Walking a nanobody across an integron cassette protein, one mutant at a time

The target here is an integron gene cassette protein from bacteria, and the sequence shown may be only one domain of it. The binder is a nanobody (VHH) of 119 residues. Numbering simply runs along each chain as shown, so it won't match the usual antibody schemes.

Target sequence: MTDTPLNPDAVHDRESFIRFVEALIRDREQAENLERDHPEMYRWGGANEWQNGSISSFLDCALAGAEAQDDWGVAQGPSWRDLAVFLFLGKIYE

Starting nanobody: QVKLQESGGGLVQPGGSLRLSCASSVPVSTIAVTGWYRQAPGKQRELVAGIFRGGRTGYADSVKGRFTISRDDAKNTVFLQMNSLTTEDTAVYYCNALYVENGKSEPYWGQGTQVTVSS

Folding the sequences together gives this model.
Amino acid sequence: MTDTPLNPDAVHDRESFIRFVEALIRDREQAENLERDHPEMYRWGGANEWQNGSISSFLDCALAGAEAQDDWGVAQGPSWRDLAVFLFLGKIYE
Amino acid sequence: QVKLQESGGGLVQPGGSLRLSCASSVPVSTIAVTGWYRQAPGKQRELVAGIFRGGRTGYADSVKGRFTISRDDAKNTVFLQMNSLTTEDTAVYYCNALYVENGKSEPYWGQGTQVTVSS
Repeated sequence: MTDTPLNPDAVHDRESFIRFVEALIRDREQAENLERDHPEMYRWGGANEWQNGSISSFLDCALAGAEAQDDWGVAQGPSWRDLAVFLFLGKIYE
Repeated sequence: QVKLQESGGGLVQPGGSLRLSCASSVPVSTIAVTGWYRQAPGKQRELVAGIFRGGRTGYADSVKGRFTISRDDAKNTVFLQMNSLTTEDTAVYYCNALYVENGKSEPYWGQGTQVTVSS
């Protein structure tokens, strides 16, 4: 199965959100396996550009990253895109 | 097959500087992690610096503040700037690239370059 690139800006409905989260799960599992297999090479950073490896740091950085975005959460009501952006920032925001 | 070629080693006095280069046969921007290892005679090989595809860097405590790893995508090369060298930095320095595709990883090693710090 060919993995879909992680692009939260392409998420626009329930189905694309589910596919995005499934891809994010696989990306996290792959990163954990790589870190387990190469602990020395990843001692200073996560695999697959994961910046946050604990639940608390993931949530903290998702929130911090989302609040730093001028265009996050400005629409009336939440959007599927905003949910995907929030989760993606939990991965990559420092 | 990824090929890595180190250069820039040599003999230097304590307190001196050297810059090591690791040229890659594939774009360095596609390598998950590039690291510099060193191995002194009779010792285990140790990782001293690393740079991730996204640009994050890390250093062993013994070299932090003295060594700087960097990457030049246009030259397809990773560098290790080594300042304030001491005799304890004498070793063969190896470039290592961890190439990752579809969750599978494959490490590649250069042949090494000798760094000798001696009065």

In the modelled complex, the starting design sat over the end of a target helix (E40, M41, Y42) and the loop that follows it (W44 to Q51), with H38 to one side. From CDR1, V33 packed against M41 and Y42. Two framework residues helped: Y37 against E40 and M41, and L47 against E40 and W44. CDR2 covered the loop. Its F52 lay on Y42, W44 and G45, the backbone of G54 hydrogen-bonded to E49, and R56 hydrogen-bonded to Q51 and formed a salt bridge with E94. In CDR3, L98 packed on H38 and Y42, V100 on L34, and S105 both packed on and hydrogen-bonded to H38.

Nothing below was measured: the structures are computed, and each verdict on binding reflects how a structure prediction model scored that variant's interface.

The first mutant carried two substitutions, A32M in CDR1 and F52Q in CDR2. A32 had only grazed Y42, while F52 was the aromatic patch over Y42, W44 and G45. The pair is expected to enhance affinity, so it became the current lead. Q52 still packed on Y42, and its side chain now hydrogen-bonded to the backbone of G45 and G46. M32 made only light contact with Q30, L34, Y42 and N48. R56 lost its salt bridge with E94 but picked up G45 and the backbone of G46. A polar side chain probably suits the exposed backbone of this loop, though the two changes were never separated.

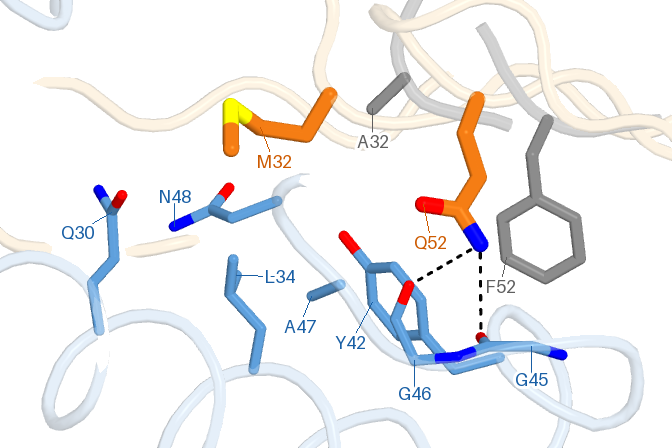
Close-up of A32M and F52Q, with the old side chains in gray, the new ones in orange and target residues including Q30, Y42, G45 and G46 in blue. In every panel, a dashed line is a polar contact in that particular model; the discussion ignores those that don't recur across predictions.

Next came L98N, a single substitution in CDR3. L98 packed its greasy side chain against the target's H38 and Y42. The mutant is predicted to be strongly damaging, and the current lead stayed as it was. The model couldn't place N98 with confidence, so its contacts can't be read. The likely reason is that a polar amide is a poor replacement for a hydrophobic side chain at this spot.

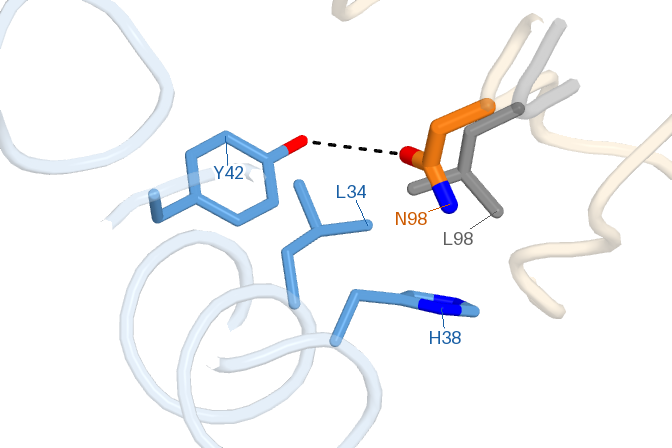
Close-up of L98N beside the target's L34, H38 and Y42.

Another double mutant combined G54K and Y59R, both in CDR2. G54 lightly touched E49, and Y59 lightly touched W44. It came out behind the current lead in the prediction and was not kept. On paper the contacts looked richer: K54 formed a salt bridge with D3 and packed on E49, while the backbone of R59 hydrogen-bonded to W44. The contacts therefore don't explain the result, and they don't show which substitution was responsible.

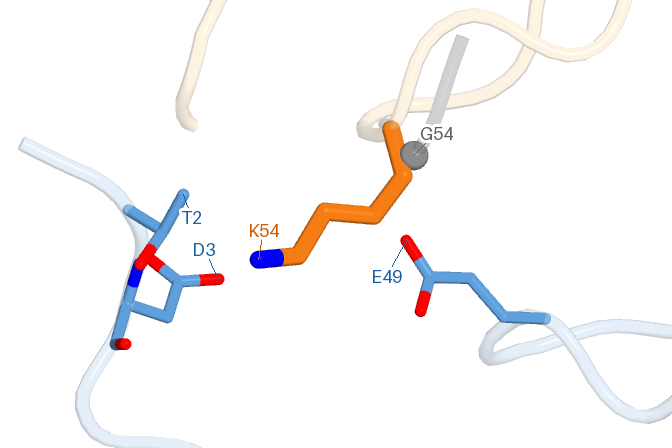
Close-up of G54K near the target's T2, D3 and E49.

L98R was then tried together with E101K, also in CDR3. L98 was still packed on H38 and Y42, whereas E101 had no steady contact with the target. This mutant is expected to reduce affinity by a wide margin, so it was dropped. Neither new side chain was placed confidently. As with asparagine, a likely problem is the loss of a hydrophobic side chain at 98, although E101K may have contributed.

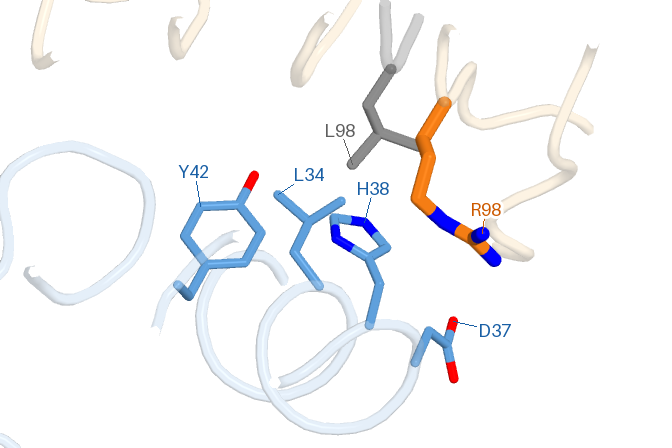
Close-up of L98R near the target's L34, D37, H38 and Y42.

The following mutant paired G54R in CDR2 with N96K in CDR3. G54 brushed E49, and N96 brushed M41. The prediction called the pair harmful, and the current lead was unchanged. R54 did pack on E49, but it also sat close to the target's K91, which has the same charge. K96 packed on M41, and L98 shifted from Y42 to M41. Repulsion between R54 and K91 is one plausible cost, and the disturbed L98 is another.

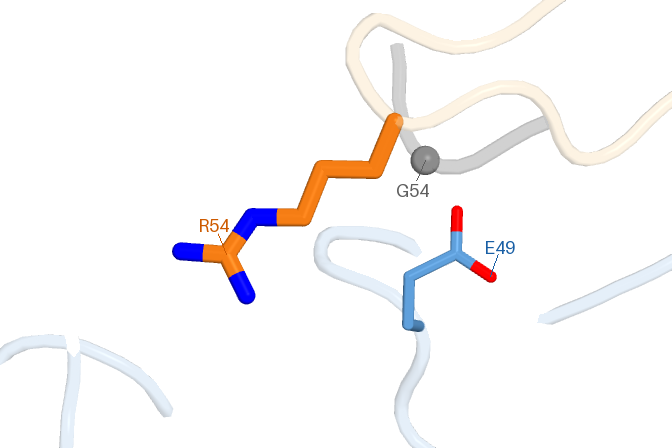
Close-up of G54R beside the target's E49.

Q52S in CDR2 came with Y99I in CDR3. Q52 packed on Y42 and held the backbone of G45 and G46, while Y99 had no steady target contact. Together they are predicted to be damaging, so Q52 and Y99 stayed. S52 did little more than graze E49, I99 touched nothing steadily, and R56 lost its hydrogen bond to the backbone of G46. Serine is probably too short to do glutamine's job, although Y99I can't be ruled out as a contributor.

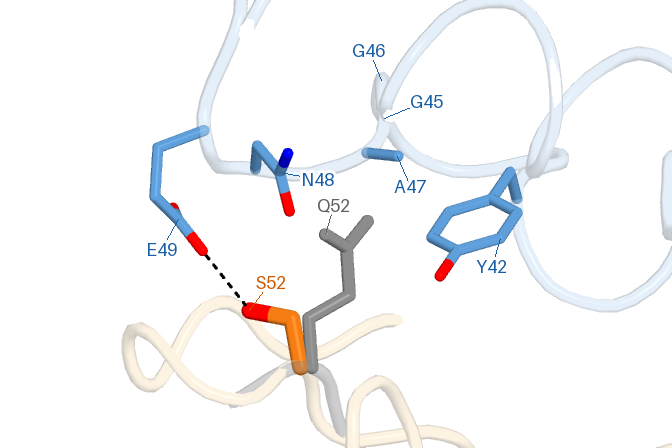
Close-up of Q52S near the target's Y42, G45, G46 and E49.

P107H was a lone substitution in CDR3, at a position where proline had no steady contact with the target. It is predicted to be advantageous, and it was carried forward into a new current lead. H107 hydrogen-bonded to the target's H38 and packed on M41. The natural inference is that a polar, aromatic side chain put an idle position to use, and since nothing else was changed, the credit belongs to this substitution.

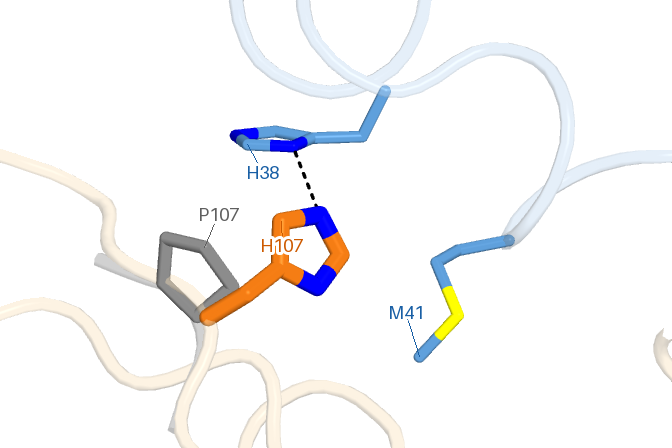
Close-up of P107H beside the target's H38 and M41.

R56Q tested CDR2 on its own. In the current lead, R56 packed on G45, hydrogen-bonded to the backbone of G46 and also hydrogen-bonded to Q51. The swap is predicted to be tolerated, with no real change either way, so arginine stayed. Q56 traded those contacts for a hydrogen bond to the backbone of W44. One polar link may have roughly made up for the others.

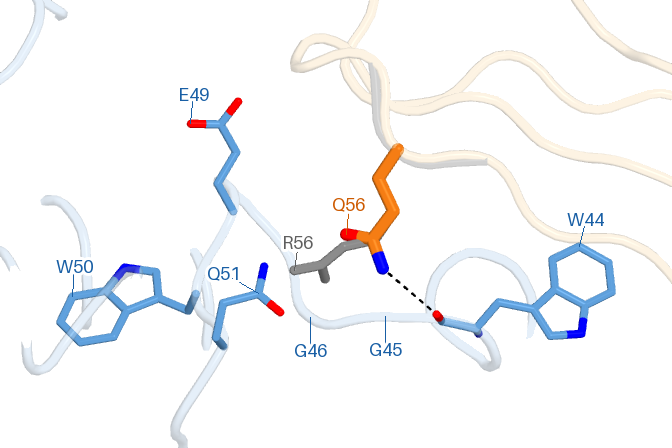
Close-up of R56Q near the target's W44, G45, G46 and Q51.

R56S went further at the same position and was joined by Y59D, also in CDR2. R56 had the contacts just described, and the backbone of Y59 hydrogen-bonded to W44. The pair looks harmless in the prediction, about level with the current lead, which was kept. S56 had no steady target contact, while D59 kept the backbone hydrogen bond to W44. That suggests R56's contacts were adding little in this version of the design, unless Y59D was offsetting their loss.

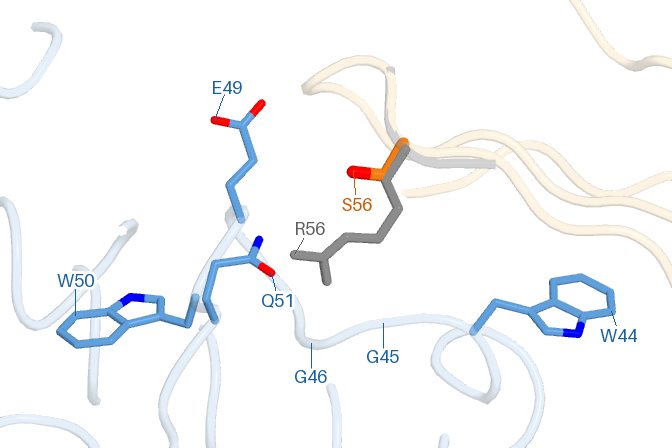
Close-up of R56S near the target's W44, G45, G46 and Q51.

G54R returned, this time with R56F, both in CDR2. G54 was still only brushing E49, and R56 still reached G45, G46 and Q51. This mutant fell far behind in the prediction and was discarded. Yet R54 packed on E49 and formed a salt bridge with it, and F56 packed on W44 and G45. Losing R56's contacts is a weak explanation, because glutamine and serine lost them harmlessly. The contacts leave this large drop unexplained.

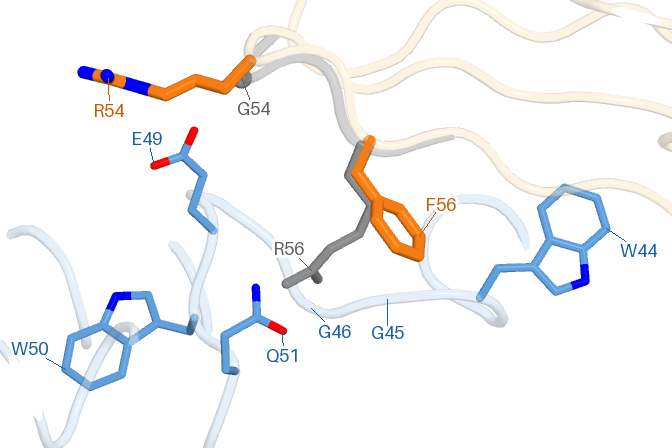
Close-up of G54R and R56F near the target's W44, G45, E49 and Q51.

Two more CDR2 substitutions, G50V and Q52Y, were made together. G50 barely met W44, and Q52 packed on Y42 while hydrogen-bonding to the backbone of G45 and G46. The pair is expected to enhance affinity and became the current lead. V50 packed on W44. Y52 packed on M41, Y42, W44 and G45, and its side chain hydrogen-bonded to the backbone of M41, W44 and G45. R56 regained its salt bridge with E94, and the backbone of G54 again hydrogen-bonded to E49. Tyrosine offers both an aromatic face and a polar hydroxyl, which probably suits this mixed surface, but V50 may share the credit.

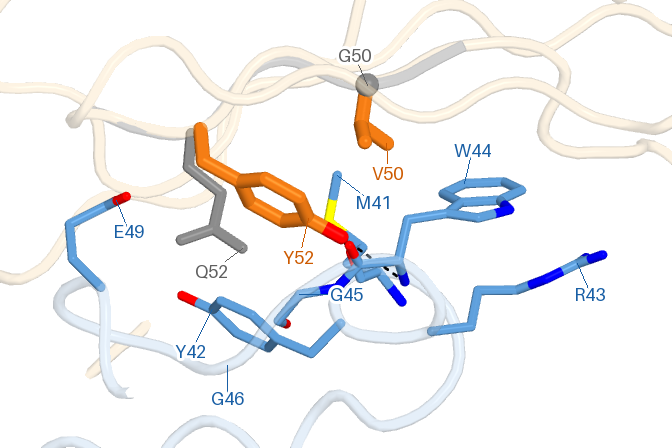
Close-up of G50V and Q52Y near the target's M41, Y42, W44 and G45.

Y52R was then combined with L98I in CDR3. Y52 had the broad set of contacts just listed, and L98 packed on H38, M41 and Y42. The mutant is predicted to be harmful, so both original residues remained. R52 kept only its packing on Y42 and G45, and I98 lost Y42. R56 swapped its hydrogen bond to Q51 for a salt bridge with E49, and H107 came away from M41. Arginine lacks tyrosine's aromatic ring, which may be part of the cost, but the two substitutions can't be told apart.

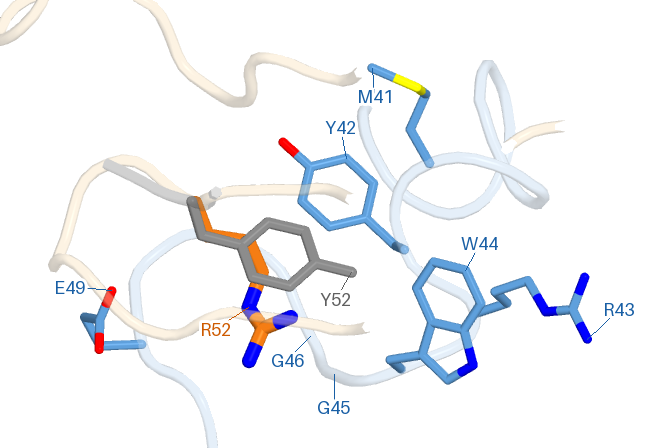
Close-up of Y52R near the target's M41, Y42, W44 and G45.

G54A and G58F were both in CDR2. The backbone of G54 hydrogen-bonded to E49, and G58 only skimmed W44. The result is expected to reduce affinity, and the current lead held. A54 packed on E49 but lost the backbone hydrogen bond. F58 packed on W44 and G45, while Y52 lost its contacts with W44 and its packing on M41. Bulky F58 may have crowded Y52 away from W44, though G54A could also have played a part.

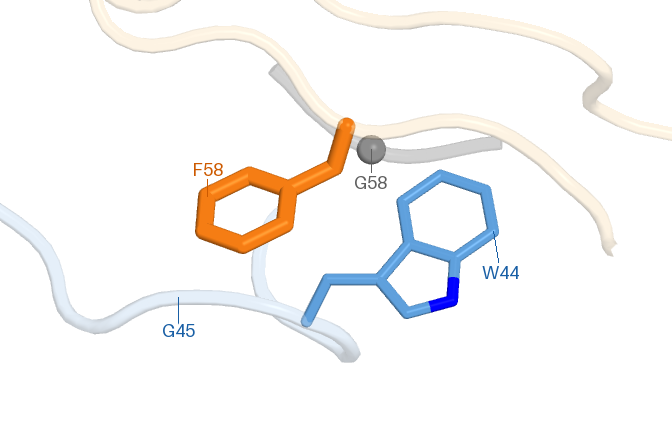
Close-up of G58F beside the target's W44 and G45.

V100K was a single substitution in CDR3, where V100 lightly touched Q30 and L34. On its own it is predicted to be damaging, so valine stayed. K100 only grazed Q30. Nearby, S105 lost both its packing on and its hydrogen bond to H38, and L98 lost M41. A charged side chain probably sits poorly beside hydrophobic L34.

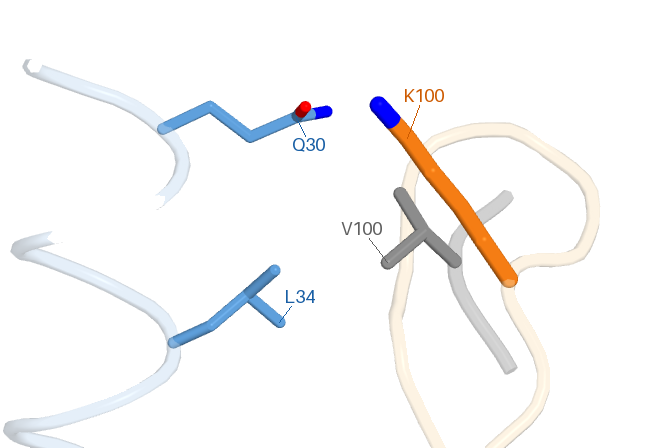
Close-up of V100K beside the target's Q30 and L34.

Y59F in CDR2 and L98F in CDR3 were tried together. The backbone of Y59 hydrogen-bonded to W44, and L98 packed on H38, M41 and Y42. The pair came out behind in the prediction and was not adopted. F59 merely skimmed W44. F98 reached L34 but gave up M41, while S105 lost its packing on H38 and H107 its hydrogen bond there. R53 gained a salt bridge with E49. The larger ring at 98 may have disturbed the contacts around H38, but Y59F clouds the reading.

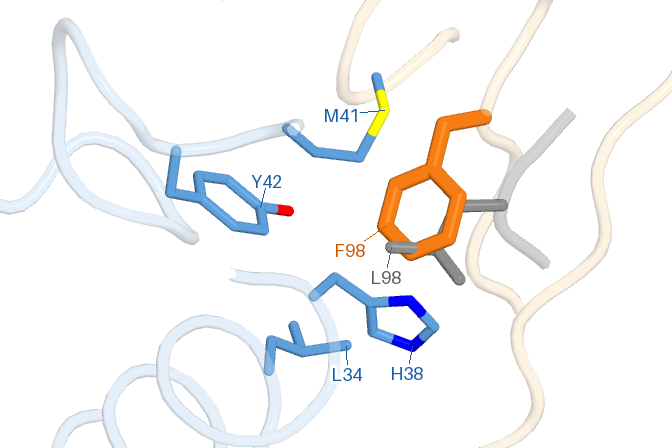
Close-up of L98F near the target's L34, H38, M41 and Y42.

V50G and Y52F, both in CDR2, were also paired. V50 packed on W44, and Y52 combined broad packing with hydrogen bonds to the backbone of M41, W44 and G45. This mutant is predicted to be harmful, and the current lead survived. G50 hardly touched W44. F52 still packed on Y42, W44 and G45, but without the hydrogen bonds or the contact with M41. The missing hydroxyl and the smaller residue at 50 are both reasonable suspects.

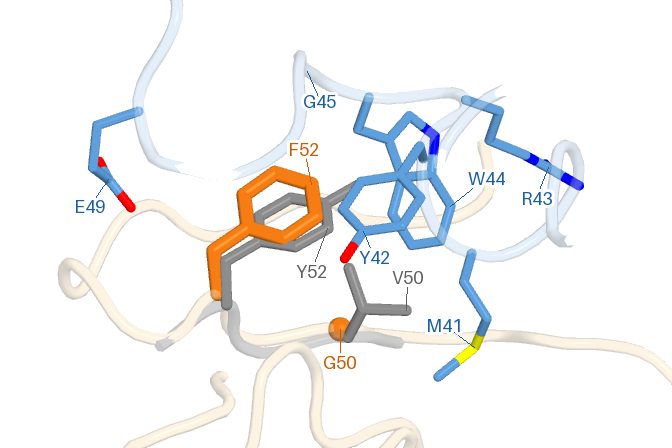
Close-up of V50G and Y52F near the target's M41, Y42, W44 and G45.

That leaves the lead from the G50V and Q52Y mutant as the overall best. It differs from the starting design by A32M, G50V, F52Y and P107H, and is predicted to be a large improvement on it. The model is only moderately confident in this interface, and whether the design really binds is unknown.

Best design: QVKLQESGGGLVQPGGSLRLSCASSVPVSTIMVTGWYRQAPGKQRELVAVIYRGGRTGYADSVKGRFTISRDDAKNTVFLQMNSLTTEDTAVYYCNALYVENGKSEHYWGQGTQVTVSS

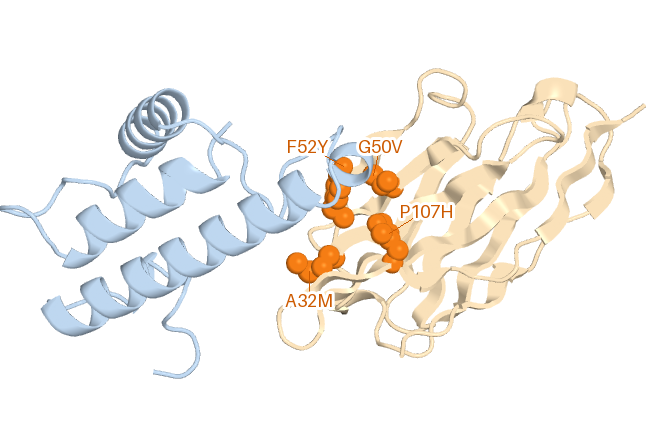
The whole final complex, with the target in pale blue, the binder in pale orange and the side chains that differ from the start as orange spheres.

So what does this target seem to want? At 52, the predictions favor a side chain that can both pack on Y42 and hydrogen-bond to the loop's backbone. Tyrosine is the best example, with glutamine a workable earlier choice, while serine, arginine and phenylalanine fell behind in later mutants that each carried a second change. Valine at 50 looks like a good partner against W44, but it was only ever tested alongside changes at 52.

At 98, they favor keeping leucine against H38 and Y42. Asparagine alone was strongly unfavorable, arginine looked equally poor in a pair, and isoleucine and phenylalanine also fell behind in pairs. Histidine at 107, reaching H38 and M41, has the clearest support of any gain. Valine is favored over lysine at 100.

Position 54 is best left as glycine: lysine, arginine and alanine all came out behind, though always with a second substitution. Position 56 is more forgiving of polar residues, at least before Y52 was in place, while phenylalanine there was tested only in a mutant that did very badly. V33, L47 and S105 also line the final interface, but they were never varied, so their importance is inferred from contacts alone. Above all, an added contact, even a salt bridge, did not guarantee a better prediction.